Designing a minibinder against NifX

The target was the nitrogenase molybdenum-iron protein NifX from Campylobacterales, possibly a single domain of it.

Target sequence: MKIAFASKQNLYIDEHFGWCERFFVYEVNGDSFSFVCEIDSSLKYEDEAEKLLYKIECIDGCDIVYVLQIGPKAANMVQNAGIFPLKSSIQTHSIQEALQKIQELINENPPLWLKRILLKTQGDE

Starting minibinder, 65 residues: GSSSLSAEVERFLAEMAAALRRGDKAEQKRLYREYYGAGVESEEDERSMENMMRNDAKNLLPPNQ

The site on the target comprised a helical stretch from P72 to N80, a strand and loop from F84 to H93, and helical residues between K101 and I117. The starting binder met this surface with three helices, of which helix 3 ran from target P72 and K73 across to W113 and R116. All structures and binding effects described here were predicted by computation, and none was measured in a laboratory. Each round edited the best design so far, called the working design, and was compared with it.

Round 1. M52T+L61H was inferior to the starting design by the score. Binder M52, in helix 3, had rested against target P72, A75, N76 and Q79, while L61, in the following loop, had shared a backbone hydrogen bond with target R116. The variant could not be placed reliably. Threonine may have been too short to replace methionine, but the two effects were not separated.

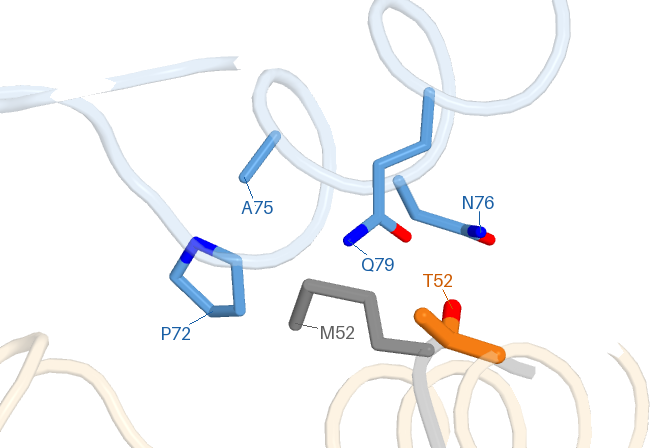
M52T overlaid on the earlier pose near target P72, A75, N76 and Q79, with the old side chain gray, the new one orange and target residues blue. Only one of the repeated predictions is pictured each time, with dashes for its possible hydrogen bonds; some don't hold up in repeat predictions, and the text doesn't count them.

Round 2. With N59H+P63A, predicted affinity decreased. Binder N59, late in helix 3, had formed a backbone hydrogen bond with target R116, which binder loop residue P63 had only grazed. No dependable binding geometry emerged, so the contacts left the cause unresolved.

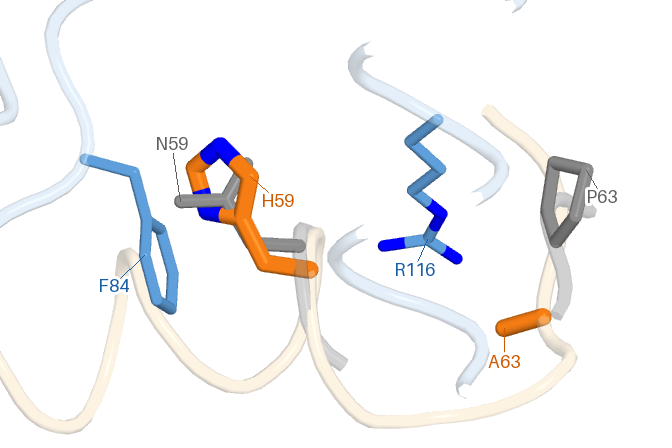
N59H+P63A beside target F84 and R116.

Round 3. Computed binding went down with L5V. In the loop before binder helix 1, L5 had lain against target H93. Valine is also hydrophobic but shorter, and may have fitted this spot less well, although its placement was too uncertain to tell.

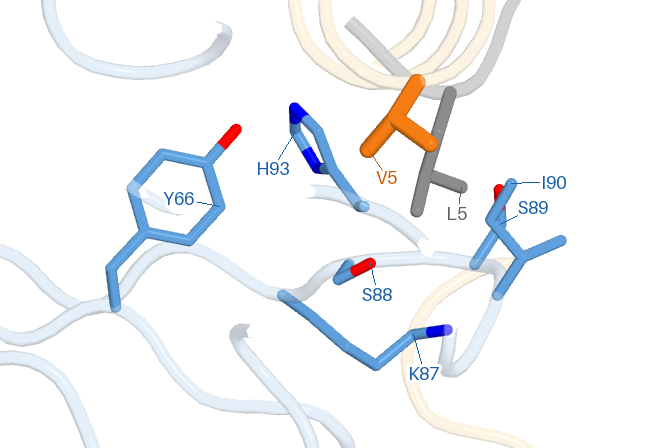
L5V near target Y66, K87, S89 and H93.

Round 4. N51S+N59M was predicted to stabilize the complex, and both edits entered the working design. In binder helix 3, S51 kept the hydrogen bond to target N76 but gave up asparagine's packing there. M59 retained the backbone bond with target R116, settled against F84, W113 and R116, and added a main-chain hydrogen bond with W113. A flexible, nonpolar side chain plausibly suited these aromatic rings, though the round did not isolate it.

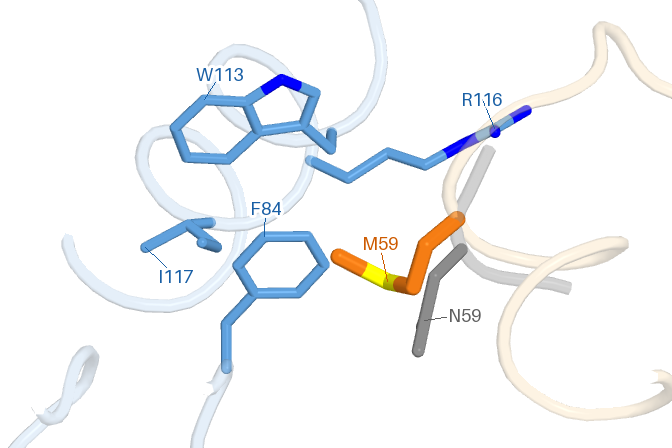
N59M among target F84, W113, R116 and I117.

Round 5. S48D+N55T was far inferior by the score. In binder helix 3, S48 had touched target P72, and N55 had hydrogen-bonded to target Q79 and N80. The variant had no reliable pose. Aspartate may have brought charge too near the nonpolar proline, or threonine may have lacked the reach to link the two amides.

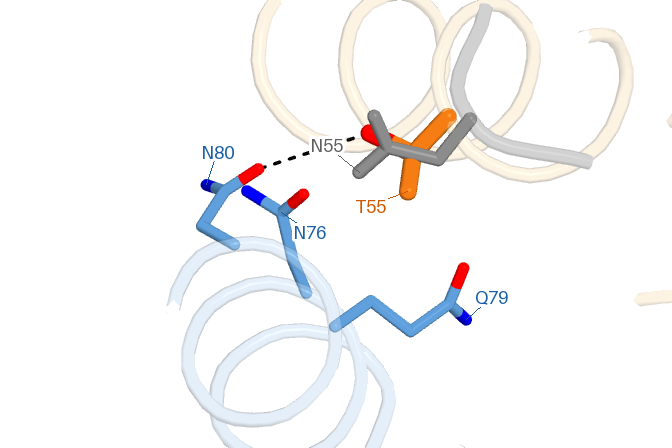
N55T near target N76, Q79 and N80.

Round 6. Predicted affinity decreased sharply with L13I+Y36L. Binder L13, in helix 1, had contacted target W113, and Y36, in helix 2, had covered target I70, P72 and A75. The new contacts could not be established. Loss of the broad tyrosine ring and the different branching of isoleucine were both possible causes.

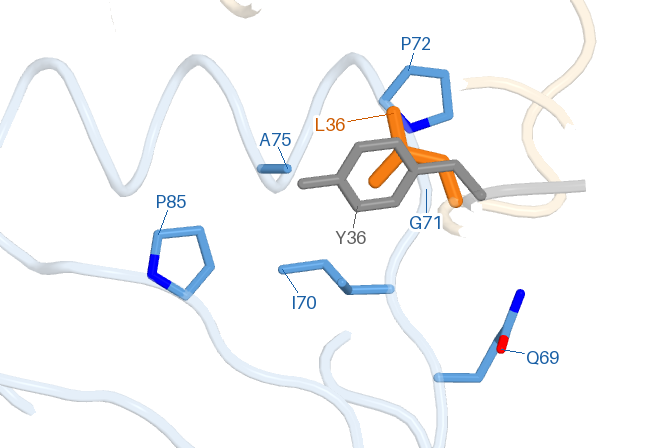
Y36L overlaid on the earlier pose near target I70, P72 and A75.

Round 7. The Y36Q+K58A variant was expected to be a much weaker binder. It removed the binder's ring from target I70, P72 and A75 and shortened helix 3 residue K58, which had shared a backbone hydrogen bond with target R116. Its position on the target was uncertain. Together with round 6, this suggested a role for tyrosine on that nonpolar patch, although Y36 was never edited alone.

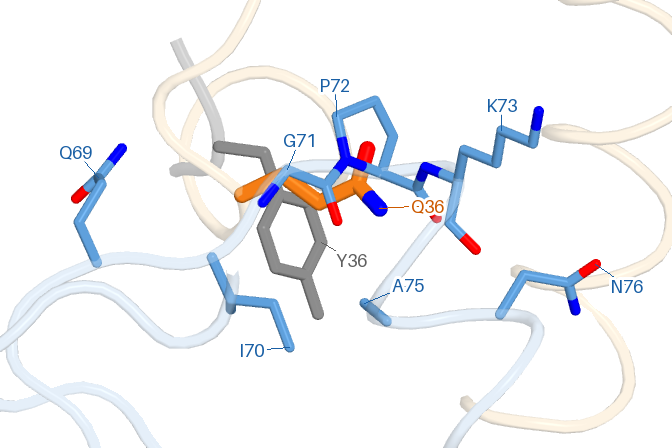
Y36Q overlaid on the earlier pose near target I70, P72, A75 and N76.

Round 8. Computed binding went up with S6E+V9T, and the pair was carried forward. Both original residues, in binder helix 1, had only brushed the target. E6 now lay against target H93 and K101, where its negative charge may have complemented the lysine. T9, about the size of valine, supplied a hydroxyl and hydrogen-bonded to the backbone of target K87. Either edit could have produced the gain.

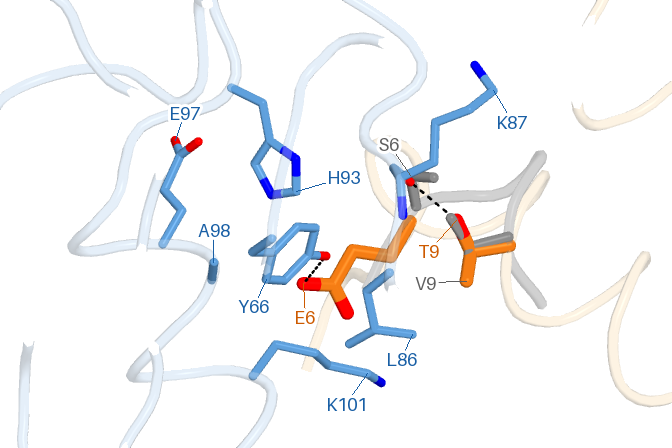
S6E+V9T with target L86, K87, H93 and K101.

Round 9. M59E was predicted to destabilize the complex severely. Binder M59 had nestled among target F84, W113, R116 and I117, whereas the glutamate variant found no trustworthy placement. Despite the nearby arginine, this largely hydrophobic patch probably could not offset the cost of burying a carboxylate.

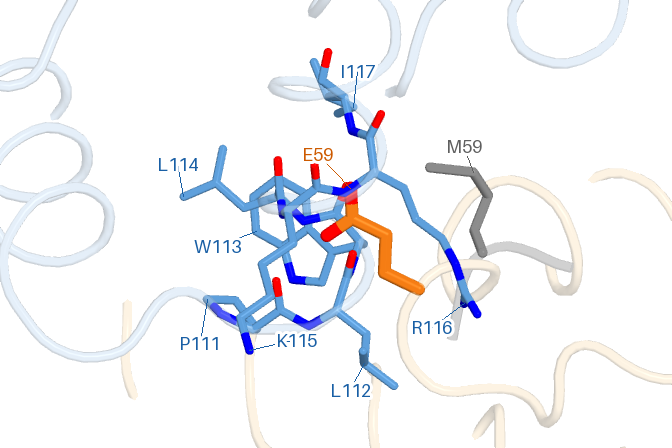
M59E overlaid on the earlier pose near target W113, R116 and I117.

Round 10. M52W+K58T sent computed binding far down. Binder M52 had fitted against target P72, A75, N76 and Q79, and K58 had held its backbone bond with target R116. The altered complex was not modelled with confidence. Tryptophan may have been too bulky, and the branched threonine may have disfavored helix 3.

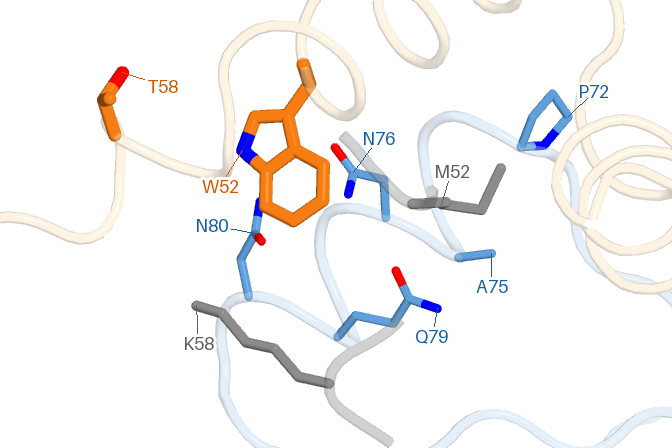
M52W+K58T overlaid on the earlier pose near target P72, A75, N76 and Q79.

Round 11. S48I increased predicted affinity and joined the working design. In binder helix 3, serine had packed only against target P72, while isoleucine also reached K73. The larger nonpolar group probably covered the proline ring and the lysine's hydrocarbon stem better. The gain came even though binder D45 and M52 lost contact with target P72, and binder Y35 lost a hydrogen bond to the backbone of target K87.

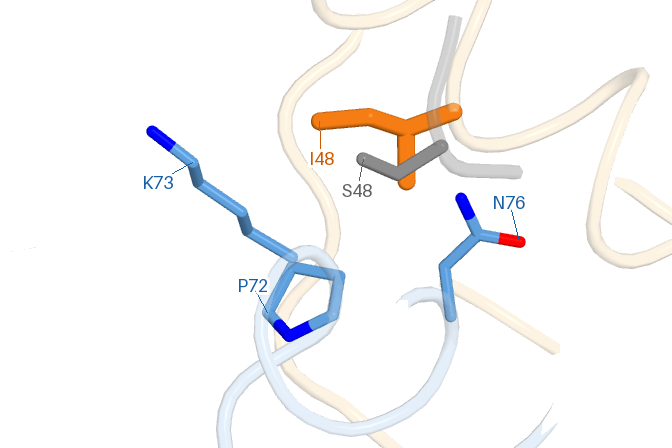
S48I beside target P72, K73 and N76.

Round 12. By the score, E6S+M59N, which restored two starting residues, was far inferior. Binder E6 had by then hydrogen-bonded to target Y66 and H93 and leaned on H93 and K101, whereas serine hardly reached the target. Binder N59 kept the contact with target F84 and the main-chain bond with W113, but lost the packing against W113 and I117 and the bond with R116. Both shorter side chains may have contributed.

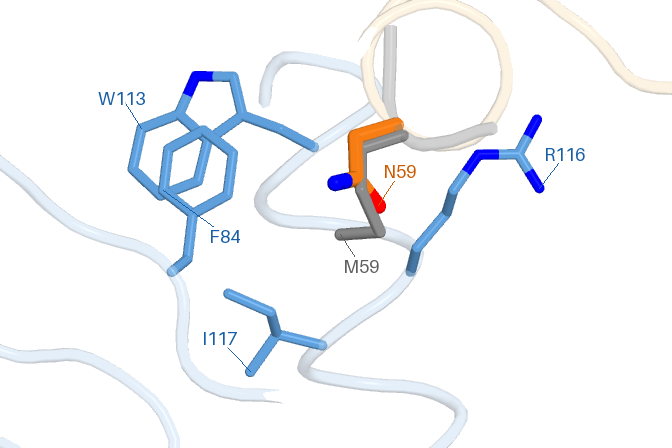
M59N among target F84, W113, R116 and I117.

Round 13. E10L+D56Y was expected to give a stronger binder, and both edits were kept. In binder helix 1, E10 had skimmed target K101 and L105, while leucine packed against both and against W113. In helix 3, Y56 gave up aspartate's hydrogen bond to target Q79 and made only marginal contact. Added hydrophobic burial at position 10 seemed the likelier explanation, but the edits were paired and contacts also shifted elsewhere.

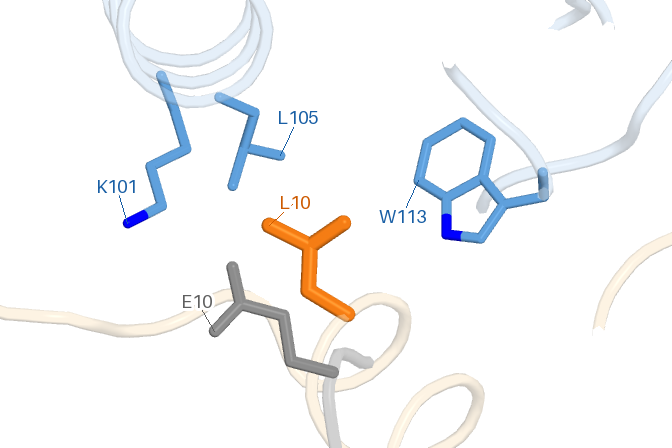
E10L with target K101, L105 and W113.

Round 14. I48F+M59L brought a large decrease in predicted affinity. Binder F48 touched target P72, K73 and N76, just as isoleucine had. L59 rested on target Q79 and F84, losing methionine's packing against W113 and I117 and its main-chain bond with W113. Hydrophobicity without methionine's reach may have been insufficient, though a penalty from the larger F48 could not be excluded.

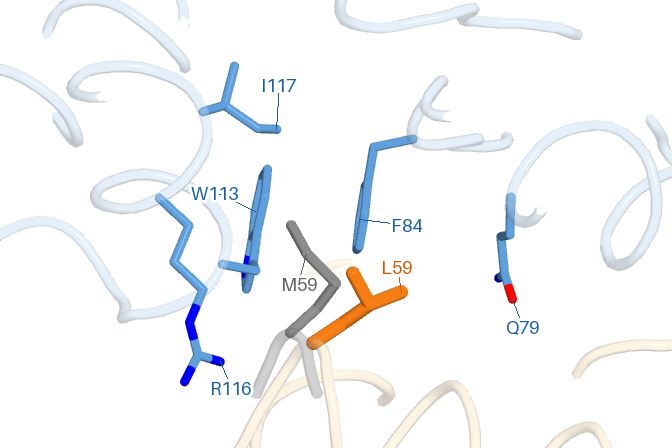
M59L near target Q79, F84, W113 and I117.

Round 15. Y35V+M59R was predicted to destabilize the complex greatly. Binder Y35, in helix 2, had lain along target K87 and shared a backbone hydrogen bond with it, while M59 had covered target F84, W113 and I117. No credible pose was obtained. Arginine would have put positive charge on a hydrophobic patch beside target R116, and valine would have offered K87 less surface.

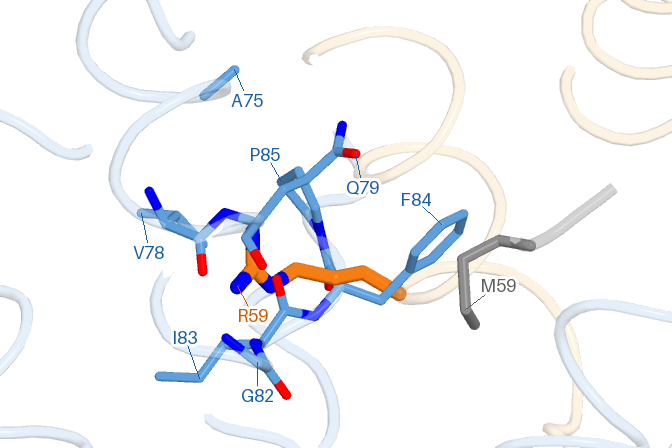
M59R overlaid on the earlier pose near target V78, Q79 and F84.

Round 16. L61H, now made alone, was inferior by the score. This binder loop position kept its backbone hydrogen bond with target R116, and binder N55 gained a hydrogen bond to target N76. The contacts therefore did not explain the decline.

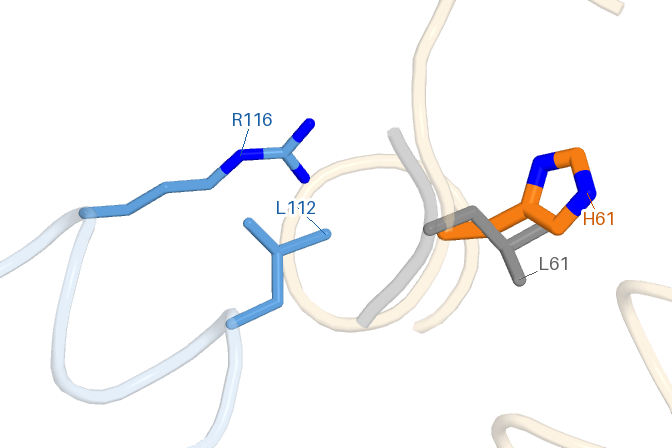
L61H beside target L112 and R116.

Round 17. K58E left computed binding essentially unchanged and was not adopted. The backbone bond with target R116 survived, and binder M52 and N55 gained contacts with target Q79. Tolerance of a charge reversal suggested that the side chain at binder position 58 contributed little to the interface.

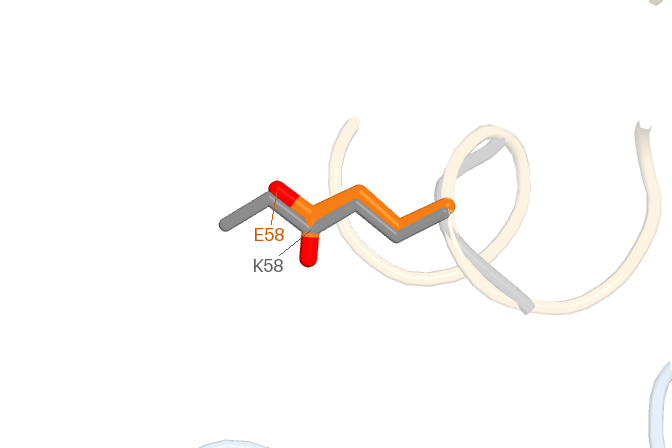
K58E, with no target residue near enough to be drawn.

Round 18. With L61F, the design was expected to be a far weaker binder. Phenylalanine made only glancing contact with target L112 and R116, and binder positions 61 and 59 both lost their backbone bonds with R116. The bulky ring may have displaced the end of helix 3 and the adjoining loop.

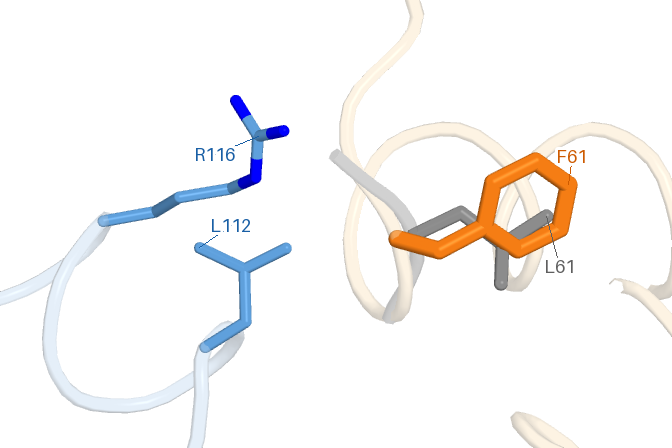
L61F beside target L112 and R116.

Round 19. L5G+E8L was superior by the score and was retained. Binder L5 no longer had a steady target contact, whereas G5 formed backbone hydrogen bonds with target S89, perhaps because glycine let the loop approach more closely. In helix 1, L8 exchanged glutamate's hydrogen bond to target S89 for packing against it. Elsewhere, binder M52 regained target P72, and binder Y56 both packed against and hydrogen-bonded to target Q79. The share due to each edit was unknown.

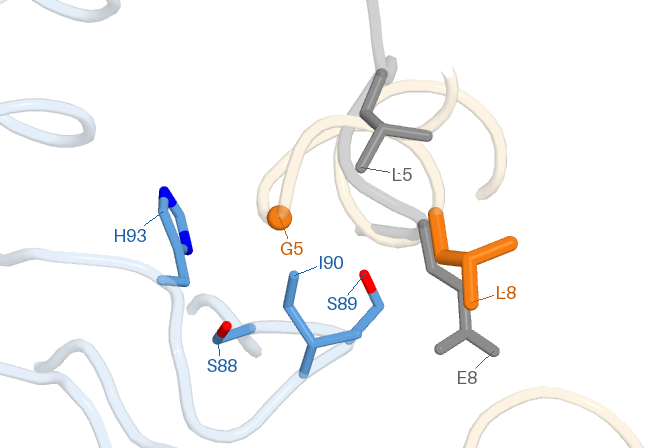
L5G+E8L near target S88, S89, I90 and H93, with the old binder overlaid on the new pose.

The best design overall came from round 19 and carried L5G+S6E+E8L+V9T+E10L+S48I+N51S+D56Y+N59M. It was far superior to the start by the score, and its interface was predicted with confidence.

Final sequence: GSSSGEALTLRFLAEMAAALRRGDKAEQKRLYREYYGAGVESEEDERIMESMMRNYAKMLLPPNQ

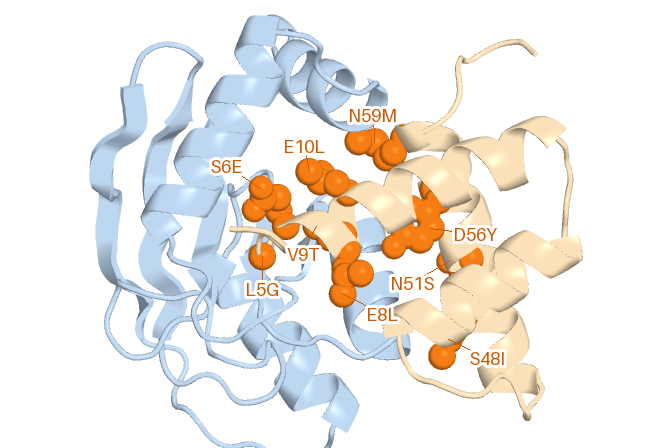
The whole final complex, with the target pale blue, the binder pale orange and side chains that differ from the start as orange spheres.

The predictions favored a binder that covered two nonpolar patches on the target. At target F84, W113 and I117, they favored a long, flexible methionine at binder position 59, with binder L13 and L60 alongside. Around target P72, they favored isoleucine at binder position 48, accompanied by the Y36 ring and M52. Single edits supported the choices at positions 48, 59 and 61, whereas most other preferences rested on pairs.

Around these patches, the favored binder offered hydrogen bonds from G5 to target S89, E6 to target H93, T9 and Y35 to target K87, and S51, N55 and Y56 to the target amides N76, N80 and Q79, respectively. Binder leucines at 8 and 10 added packing, and L61 maintained a backbone bond with target R116. The predictions disfavored charge at binder position 59 and histidine or phenylalanine at 61. Less certainly, they argued against shorter side chains at 59, aspartate or phenylalanine at 48, threonine at 55, a much smaller or larger residue at 52, and removal of the tyrosines at 35 and 36.